# Editing a nanobody against a ribonuclease P protein

The target was the ribonuclease P protein component from Spirochaetia.

Target sequence: MKRATLKGRTAFADLFSRGRRFHSRNTAIMVLSTADERTLIAFCVSRRTGKAVVRNRIRRKCRVSLEPLMDRLPPGWRIAILPGRSWTTMPAETGTREVIRLLDRAGIQLLDGPEKQPDPSSNSTN

Starting nanobody, numbered sequentially rather than by an antibody scheme: QVQLVESGGGLVQAGGSLRLSCAASGSISSVNRVGWYRQAPGKQRELVAAIYRDGTTVYADSVKGRFTLSRDNAKNTVYLQMNSLKPEDTAVYYCNVVGRREYWGQGTQVTVSS

This is the structural model for those sequences.
């Protein structure tokens, strides 16, 4: 079962034009539901946050901090995570909790874990 | 633990209609997604229609305009109204609920004869 995949610019054009935006203190997200079963996620840092070195550091910290969540994302979403500058100094756990809360507000509830409960159709292709 | 019981499948002539029902043993009003998948022999399971927690409804392109997904939260039941059925719609149809865990029904066969 696929959870989340980083994808290129074309897959996110609709997200930025039609998506819903949610904000918290240090992070924002944009989300769009789709008929495509694969959930796609991107980590986007605004140019006004700083120089490229700073932005890449924030992006990497955010990606690493949220990596355990990737297999817990439900199917059918396009998601952009928009970490702010405070990610450079705050605990990673604070940022992770913020993202989880934002996802829930957007209607995206994390699955319990990568291992799923058995179902009667154990021959499922997923 | 949520159990899903499907009904309404069967044999129907092309151009006909069927209504699938999926009764859930627990609340489906606040789950991530509720909907239907189908799998024809030798093919991968594909999403047919789903209702997301934010109220958005999506349909596979191949069924748009012919199938209508609806939900009765009081009865914890999801319906798939299938009109203008084609032989290509022949498949096992599975109810799917994505809450904190993912739940599947056992499937109901839909066969559309030409």
């Amino acid at each position: 079962m696929k959870r989340a995949t980083l994808k290129g610019r074309t897959a996110f054009a609709d997200l930025f034009s039609r998506g819903r935006r949610f904000h918290s203190r240090n992070t924002a997200i944009m989300v769009l539901s789709t008929a495509d079963e694969r959930t796609l996620i991107a980590f986007c840092v605004s140019r006004r946050t700083g120089k490229a070195v700073v932005r890449n550091r924030i992006r990497r910290k955010c990606r690493v901090s949220l990596e355990p969540l990737m297999d817990r994302l439900p199917p059918g979403w396009r998601i952009a995570i928009l970490p702010g500058r405070s990610w450079t100094t705050m605990p990673a756990e604070t940022g992770t909790r913020e993202v989880i809360r934002l996802l829930d507000r957007a209607g995206i509830q994390l699955l319990d874990g990568p291992e799923k409960q058995p179902d009667p159709s154990s021959n499922s292709t997923n | 633990q949520v159990q899903l019981v499907e009904s309404g499948g069967g044999l129907v002539q092309a151009g006909g209609s069927l209504r699938l029902s999926c009764a859930a043993s627990g609340s489906i009003s606040s789950v991530n997604r509720v909907g239907w998948y189908r799998q024809a022999p030798g093919k991968q399971r594909e999403l047919v229609a789903a209702i997301y927690r934010d109220g958005t409804t999506v349909y596979a392109d191949s069924v748009k305009g012919r199938f209508t997904l609806s939900r009765d939260n009081a009865k914890n039941t999801v319906y798939l109204q299938m009109n203008s059925l084609k032989p290509e719609d022949t498949a096992v149809y599975y109810c799917n609920v994505v809450g904190r865990r993912e739940y599947w029904g056992q499937g109901t066969q839909v066969t559309v004869s030409s």

All structures and binding effects described here were computed, not measured.

## Candidate 1: Glu102Ser

When Glu102Ser was introduced into the starting design, predicted binding improved. In the binder's CDR3 loop, glutamate had only grazed target Arg3, while serine brushed target Glu115. Elsewhere, binder Arg33 gained a salt bridge to target Glu37. Removing a negative charge near an acidic stretch of the target may have helped. This candidate became the current lead.

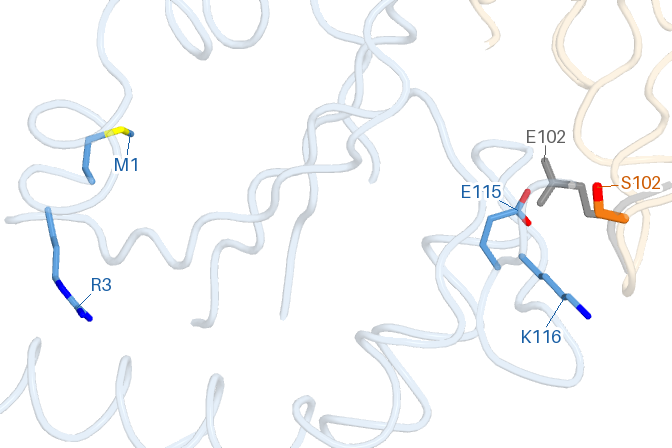
Glu102Ser, with the old side chain in gray, the new one in orange, and target Met1, Arg3, Glu115 and Lys116 in blue. The close-ups each come from a single predicted structure, whose polar contacts are dashed; the description keeps to bonds found in a majority of the models.

## Candidate 2: Arg33Gly

The Arg33Gly candidate fell far short of the current lead in the predictions. In CDR1, arginine had paired with target Glu37 and rested against Pro75. Glycine has no side chain for either job, which may explain why no reliable binding pose emerged.

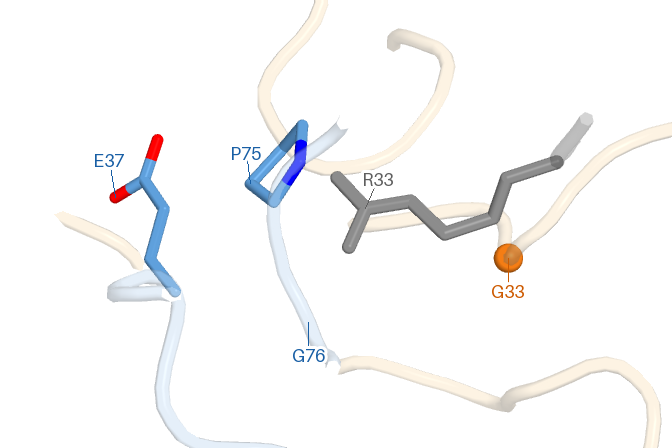
Arg33Gly beside target Glu37, Pro75 and Gly76.

## Candidate 3: Tyr103Asn

With Tyr103Asn, the binder was predicted to hold the target far less firmly. The complex could not be modelled with confidence, yet this CDR3 tyrosine had made no consistent contact with the target. The contacts did not explain the loss, though the ring may have supported the loop's shape.

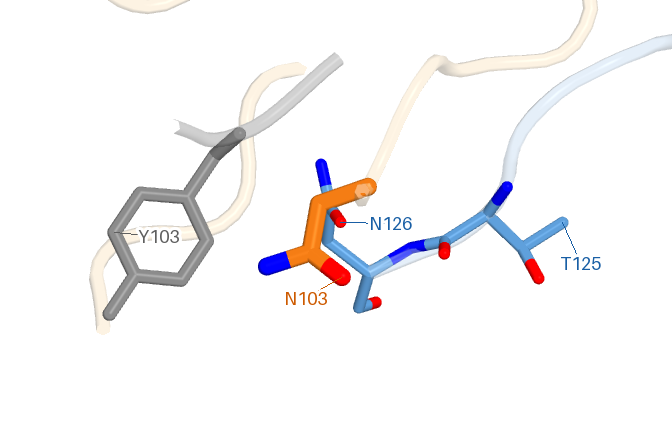
Tyr103Asn laid onto the current lead's pose, with target Thr125 and Asn126.

## Candidate 4: Asp54Asn and Val98Trp

With Asp54Asn and Val98Trp introduced, predicted affinity rose. In CDR3, valine had reached only target Pro75, whereas the larger tryptophan also lay against Leu111 and Glu115. In CDR2, asparagine gave up aspartate's salt bridge to target Arg20 and made only glancing contacts. Binder Val58 also gained contact with target Ser33.

Broader packing by tryptophan was a plausible cause, but neither edit was tested alone. Both were carried forward.

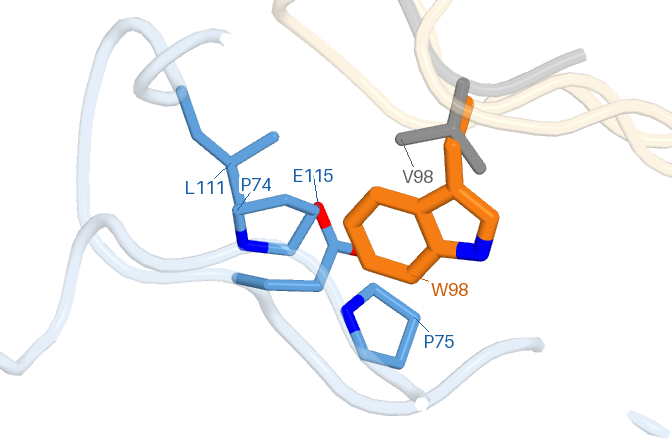
Val98Trp with target Pro74, Pro75, Leu111 and Glu115.

## Candidate 5: Arg33Asn

The Arg33Asn candidate's modelled binding was far weaker than the current lead's, and it had no dependable pose. Asparagine is polar, but short and neutral. Together with the glycine result, this suggested that the position needed arginine's reach and charge to engage target Glu37 and Pro75.

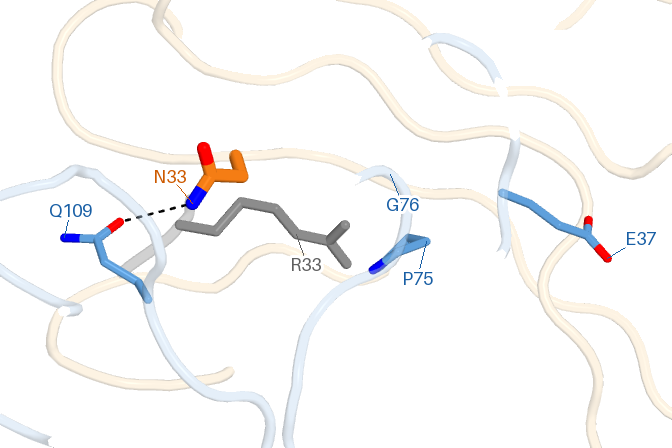
Arg33Asn with target Glu37, Pro75, Gly76 and Gln109.

## Candidate 6: Arg100Ser

Arg100Ser sent predicted binding sharply down from the current lead. This CDR3 arginine had lain along target Gln109 and Asp112, hydrogen bonded to the backbone of Leu110, and paired its own backbone with that of Asp112. Serine gave no convincing complex, perhaps because it was too short to cover that stretch of the target.

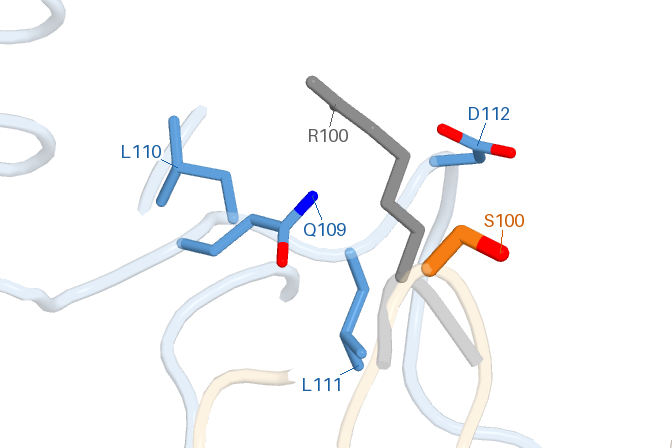
Arg100Ser alongside target Gln109, Leu110, Leu111 and Asp112.

## Candidate 7: Asn32Thr and Arg100Lys

When Asn32Thr and Arg100Lys entered the current lead, computed binding declined steeply, and the pose became uncertain. Binder Asn32, in CDR1, had nestled against target Pro74 and Gln109, hydrogen bonding to the latter's backbone. Threonine branches closer to the main chain, while lysine keeps arginine's charge but lacks its flat guanidinium group. Either change could have been responsible.

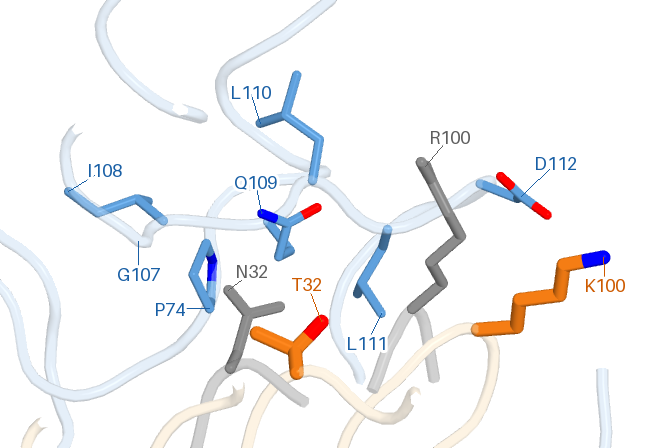
Asn32Thr and Arg100Lys with target Pro74 and the stretch from Gly107 to Asp112.

## Candidate 8: Asn32Ser and Arg33Pro

The pairing of Asn32Ser and Arg33Pro was predicted to underperform the current lead by a wide margin. No trustworthy pose remained. Serine may have been too short to reach the backbone of target Gln109, while proline could not form the salt bridge to target Glu37 and may have bent CDR1. Their effects could not be separated.

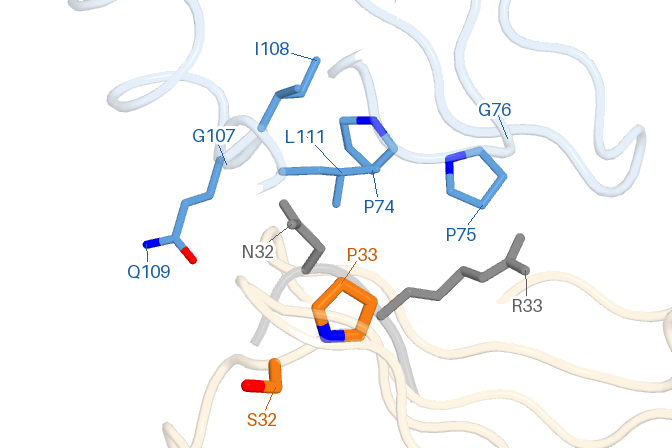
Asn32Ser and Arg33Pro overlaid on the current lead's pose, with target residues including Pro74, Pro75 and Gln109.

## Candidate 9: Val58His

With Val58His, the binder was expected to grip the target much less firmly. The CDR2 valine had fitted against target Ser33, Thr34 and Ala35. With histidine the binder could not be placed reliably, suggesting that a larger, more polar side chain suited this patch poorly.

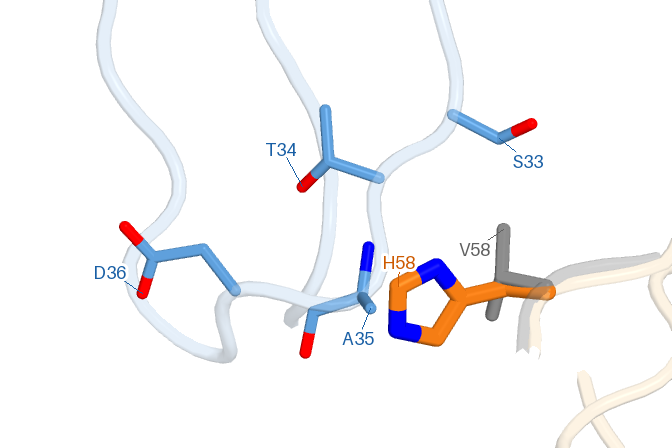
Val58His laid onto the current lead's pose, beside target Ser33, Thr34, Ala35 and Asp36.

## Candidate 10: Val58Lys and Trp98Leu

With Val58Lys and Trp98Leu in place, computed affinity fell a long way. Lysine lost valine's close fit and only skimmed target Ala35 and Glu37, while leucine kept the same target partners as tryptophan.

The pose shifted, and the binder's framework Tyr37 lost its hydrogen bond and packing with target Glu37. New contacts, including a salt bridge from binder Arg33 to target Glu115, did not compensate. The histidine result made position 58 a suspect, though leucine may also have contributed.

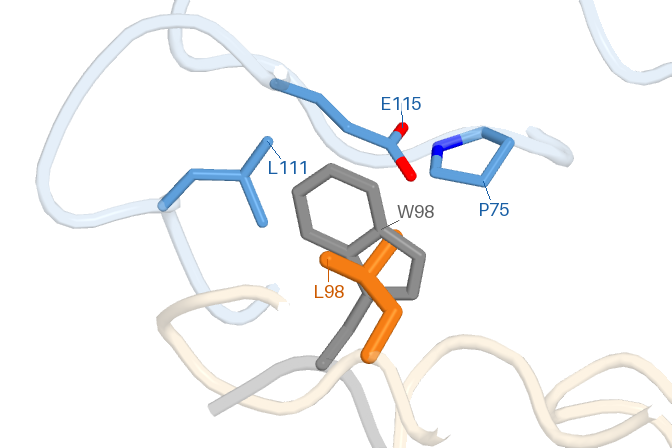
Trp98Leu with target Pro75, Leu111 and Glu115.

## Candidate 11: Trp98Val and Arg100Ser

For the candidate carrying Trp98Val and Arg100Ser, predicted binding was much weaker than the current lead's. Valine retained target Pro75 but lost Leu111 and Glu115. Serine kept the backbone pairing with target Asp112 and added a hydrogen bond to it, but lacked arginine's packing and its bond to Leu110. The binder moved, and its Arg33 lost the salt bridge to target Glu37. Shrinking both side chains probably left CDR3 with too little to anchor it.

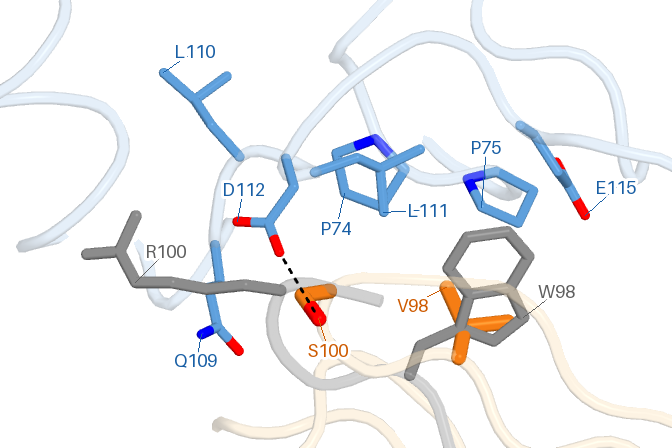
Trp98Val and Arg100Ser with target Pro74, Pro75, Gln109 through Asp112, and Glu115.

## Candidate 12: Tyr52Phe and Ser102Ala

Tyr52Phe and Ser102Ala moved predicted binding up from the current lead. In CDR2, phenylalanine preserved the ring's contacts with target Ser33, Gly76 and Trp77, while giving up tyrosine's hydrogen bonds to the backbone of Thr34 and Gly76. Alanine, like serine, merely brushed target Glu115.

Each edit removed a hydroxyl, which may have lowered the cost of shedding water, but the contacts showed no obvious gain. Both edits joined the current lead.

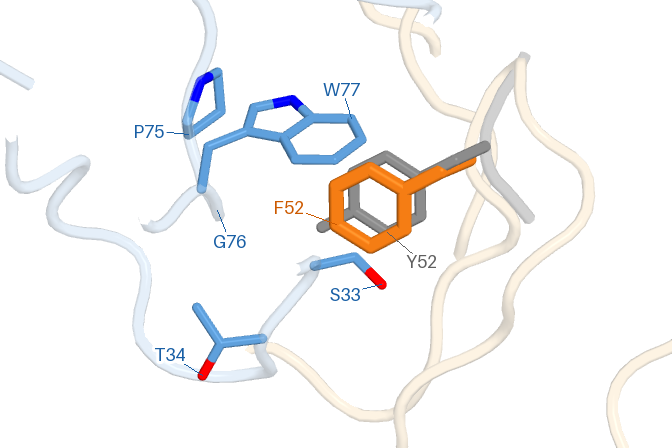
Tyr52Phe with target Ser33, Thr34, Pro75, Gly76 and Trp77.

## Candidate 13: Asn32Phe and Phe52Ile

When Asn32Phe and Phe52Ile were introduced, modelled binding declined severely, with no credible pose. Phenylalanine at position 32 put a bulky nonpolar ring where asparagine had bonded to target Gln109. Isoleucine at position 52 removed the flat ring that had rested on target Gly76 and Trp77. Either could have spoiled the fit.

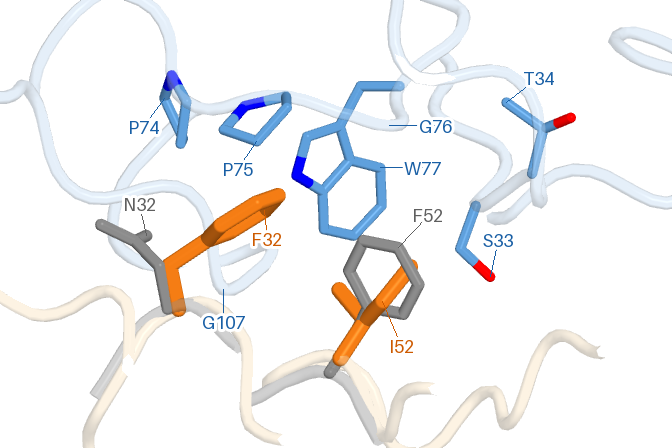
Asn32Phe and Phe52Ile overlaid on the current lead's pose, with target Ser33, Thr34, Pro74 through Trp77, and Gly107.

## Candidate 14: Asn32Glu

The Asn32Glu candidate trailed far behind the current lead in predicted binding and yielded no well-defined complex. This time position 32 was changed alone. Glutamate is longer than asparagine, charged, and unable to donate a side-chain hydrogen bond, so it probably made a poor partner for target Pro74 and the Gln109 backbone.

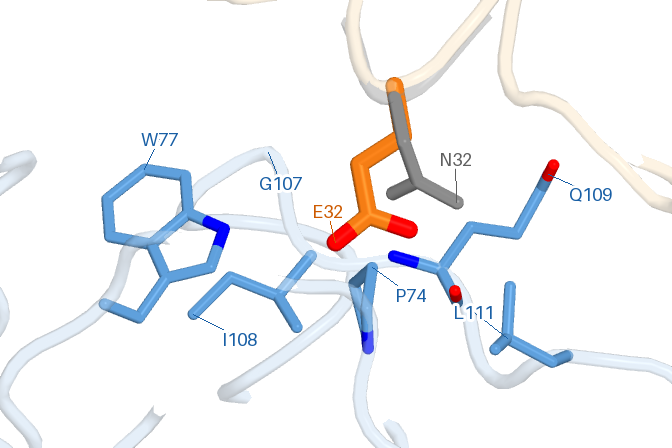
Asn32Glu laid onto the current lead's pose, with target residues including Pro74, Gly107 and Gln109.

## Candidate 15: Asn32Tyr

With Asn32Tyr, the binder's predicted hold on the target was far looser, and its placement was again unresolved. Tyrosine can donate a hydrogen bond, but only from the tip of a large ring. The site by target Pro74 and Gln109 seemed to need asparagine's compact shape as well as its polarity.

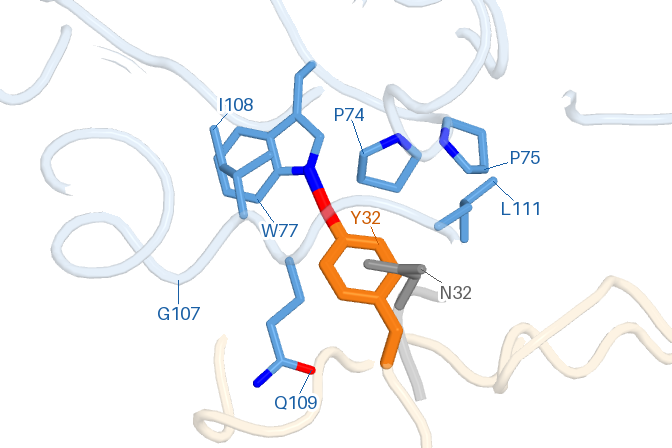
Asn32Tyr with target residues including Pro74, Pro75, Trp77 and Gln109.

## Candidate 16: Arg53Leu and Tyr59Asn

With Arg53Leu and Tyr59Asn introduced, expected affinity held roughly steady. Both sat in CDR2. Leucine lost arginine's salt bridge to target Asp104, but stayed against Gly107 and added contact with Gln109, possibly an even trade. Binder position 59 only grazed target Ala35 with either side chain. Neither edit was kept.

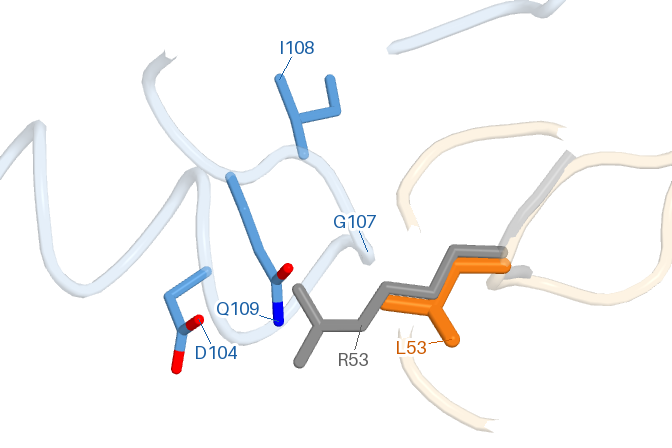
Arg53Leu with target Asp104, Gly107, Ile108 and Gln109.

## Candidate 17: Phe52Tyr and Asn54Asp

The candidate with Phe52Tyr and Asn54Asp had weaker computed binding than the current lead. These reversions restored the hydrogen bonds to the backbone of target Thr34 and Gly76 and the salt bridge to target Arg20. However, binder Thr56 and Val58 lost their contacts with target Ser33, and binder Arg100 lost its bond to the backbone of target Leu110. The regained polar contacts apparently came at the expense of fit elsewhere, though neither edit could be singled out.

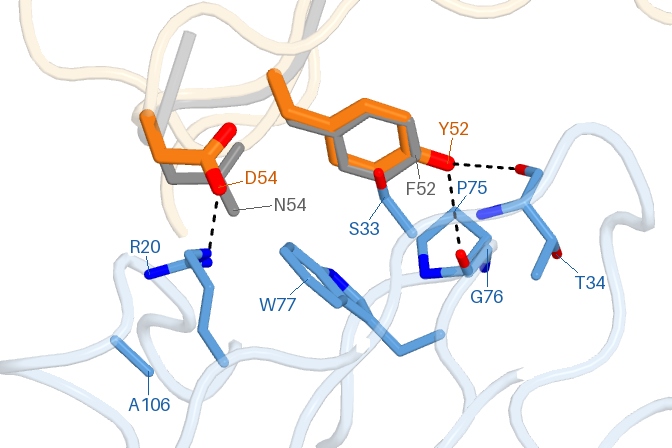
Phe52Tyr and Asn54Asp with target residues including Arg20, Ser33, Thr34, Gly76 and Trp77.

## The final design

Candidate 12 was the best overall, with predicted binding far better than the starting design's. It carried Tyr52Phe, Asp54Asn, Val98Trp and Glu102Ala, the last by way of serine.

Final sequence: QVQLVESGGGLVQAGGSLRLSCAASGSISSVNRVGWYRQAPGKQRELVAAIFRNGTTVYADSVKGRFTLSRDNAKNTVYLQMNSLKPEDTAVYYCNVWGRRAYWGQGTQVTVSS

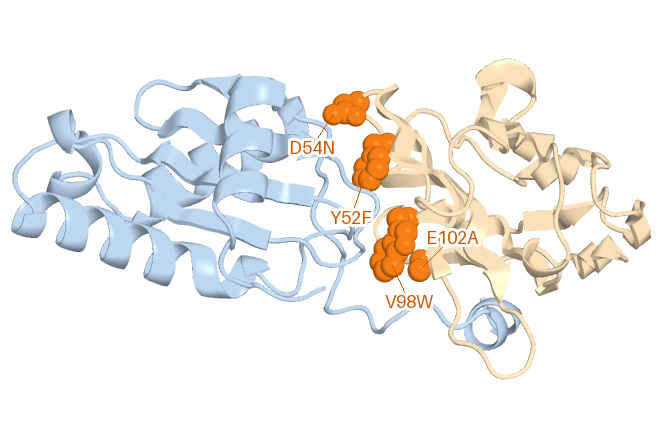
The final complex, with the target in pale blue, the binder in pale orange, and side chains that differ from the start as orange spheres.

## What this target wants from a binder

The predictions favored a binder that engaged the target's loops around Pro74 to Gly76 and Gln109 to Glu115, along with its Ser33 to Glu37 stretch. Single edits gave the clearest support for a compact amide at binder position 32, long, positive arginines at 33 and 100, and a small hydrophobic valine at 58. Binder Tyr103 also mattered, despite lacking a steady contact.

Paired edits pointed, less certainly, to phenylalanine at 52, neutral asparagine at 54 and a broad tryptophan at 98. Small, uncharged residues were favored at 102, while 53 and 59 tolerated the one pair of changes tried.

The predictions argued against bulk or negative charge at 32, shortening the arginines at 33 and 100, and larger polar residues at 58. They also cautioned against adding hydrogen bonds or salt bridges at the cost of the surrounding fit.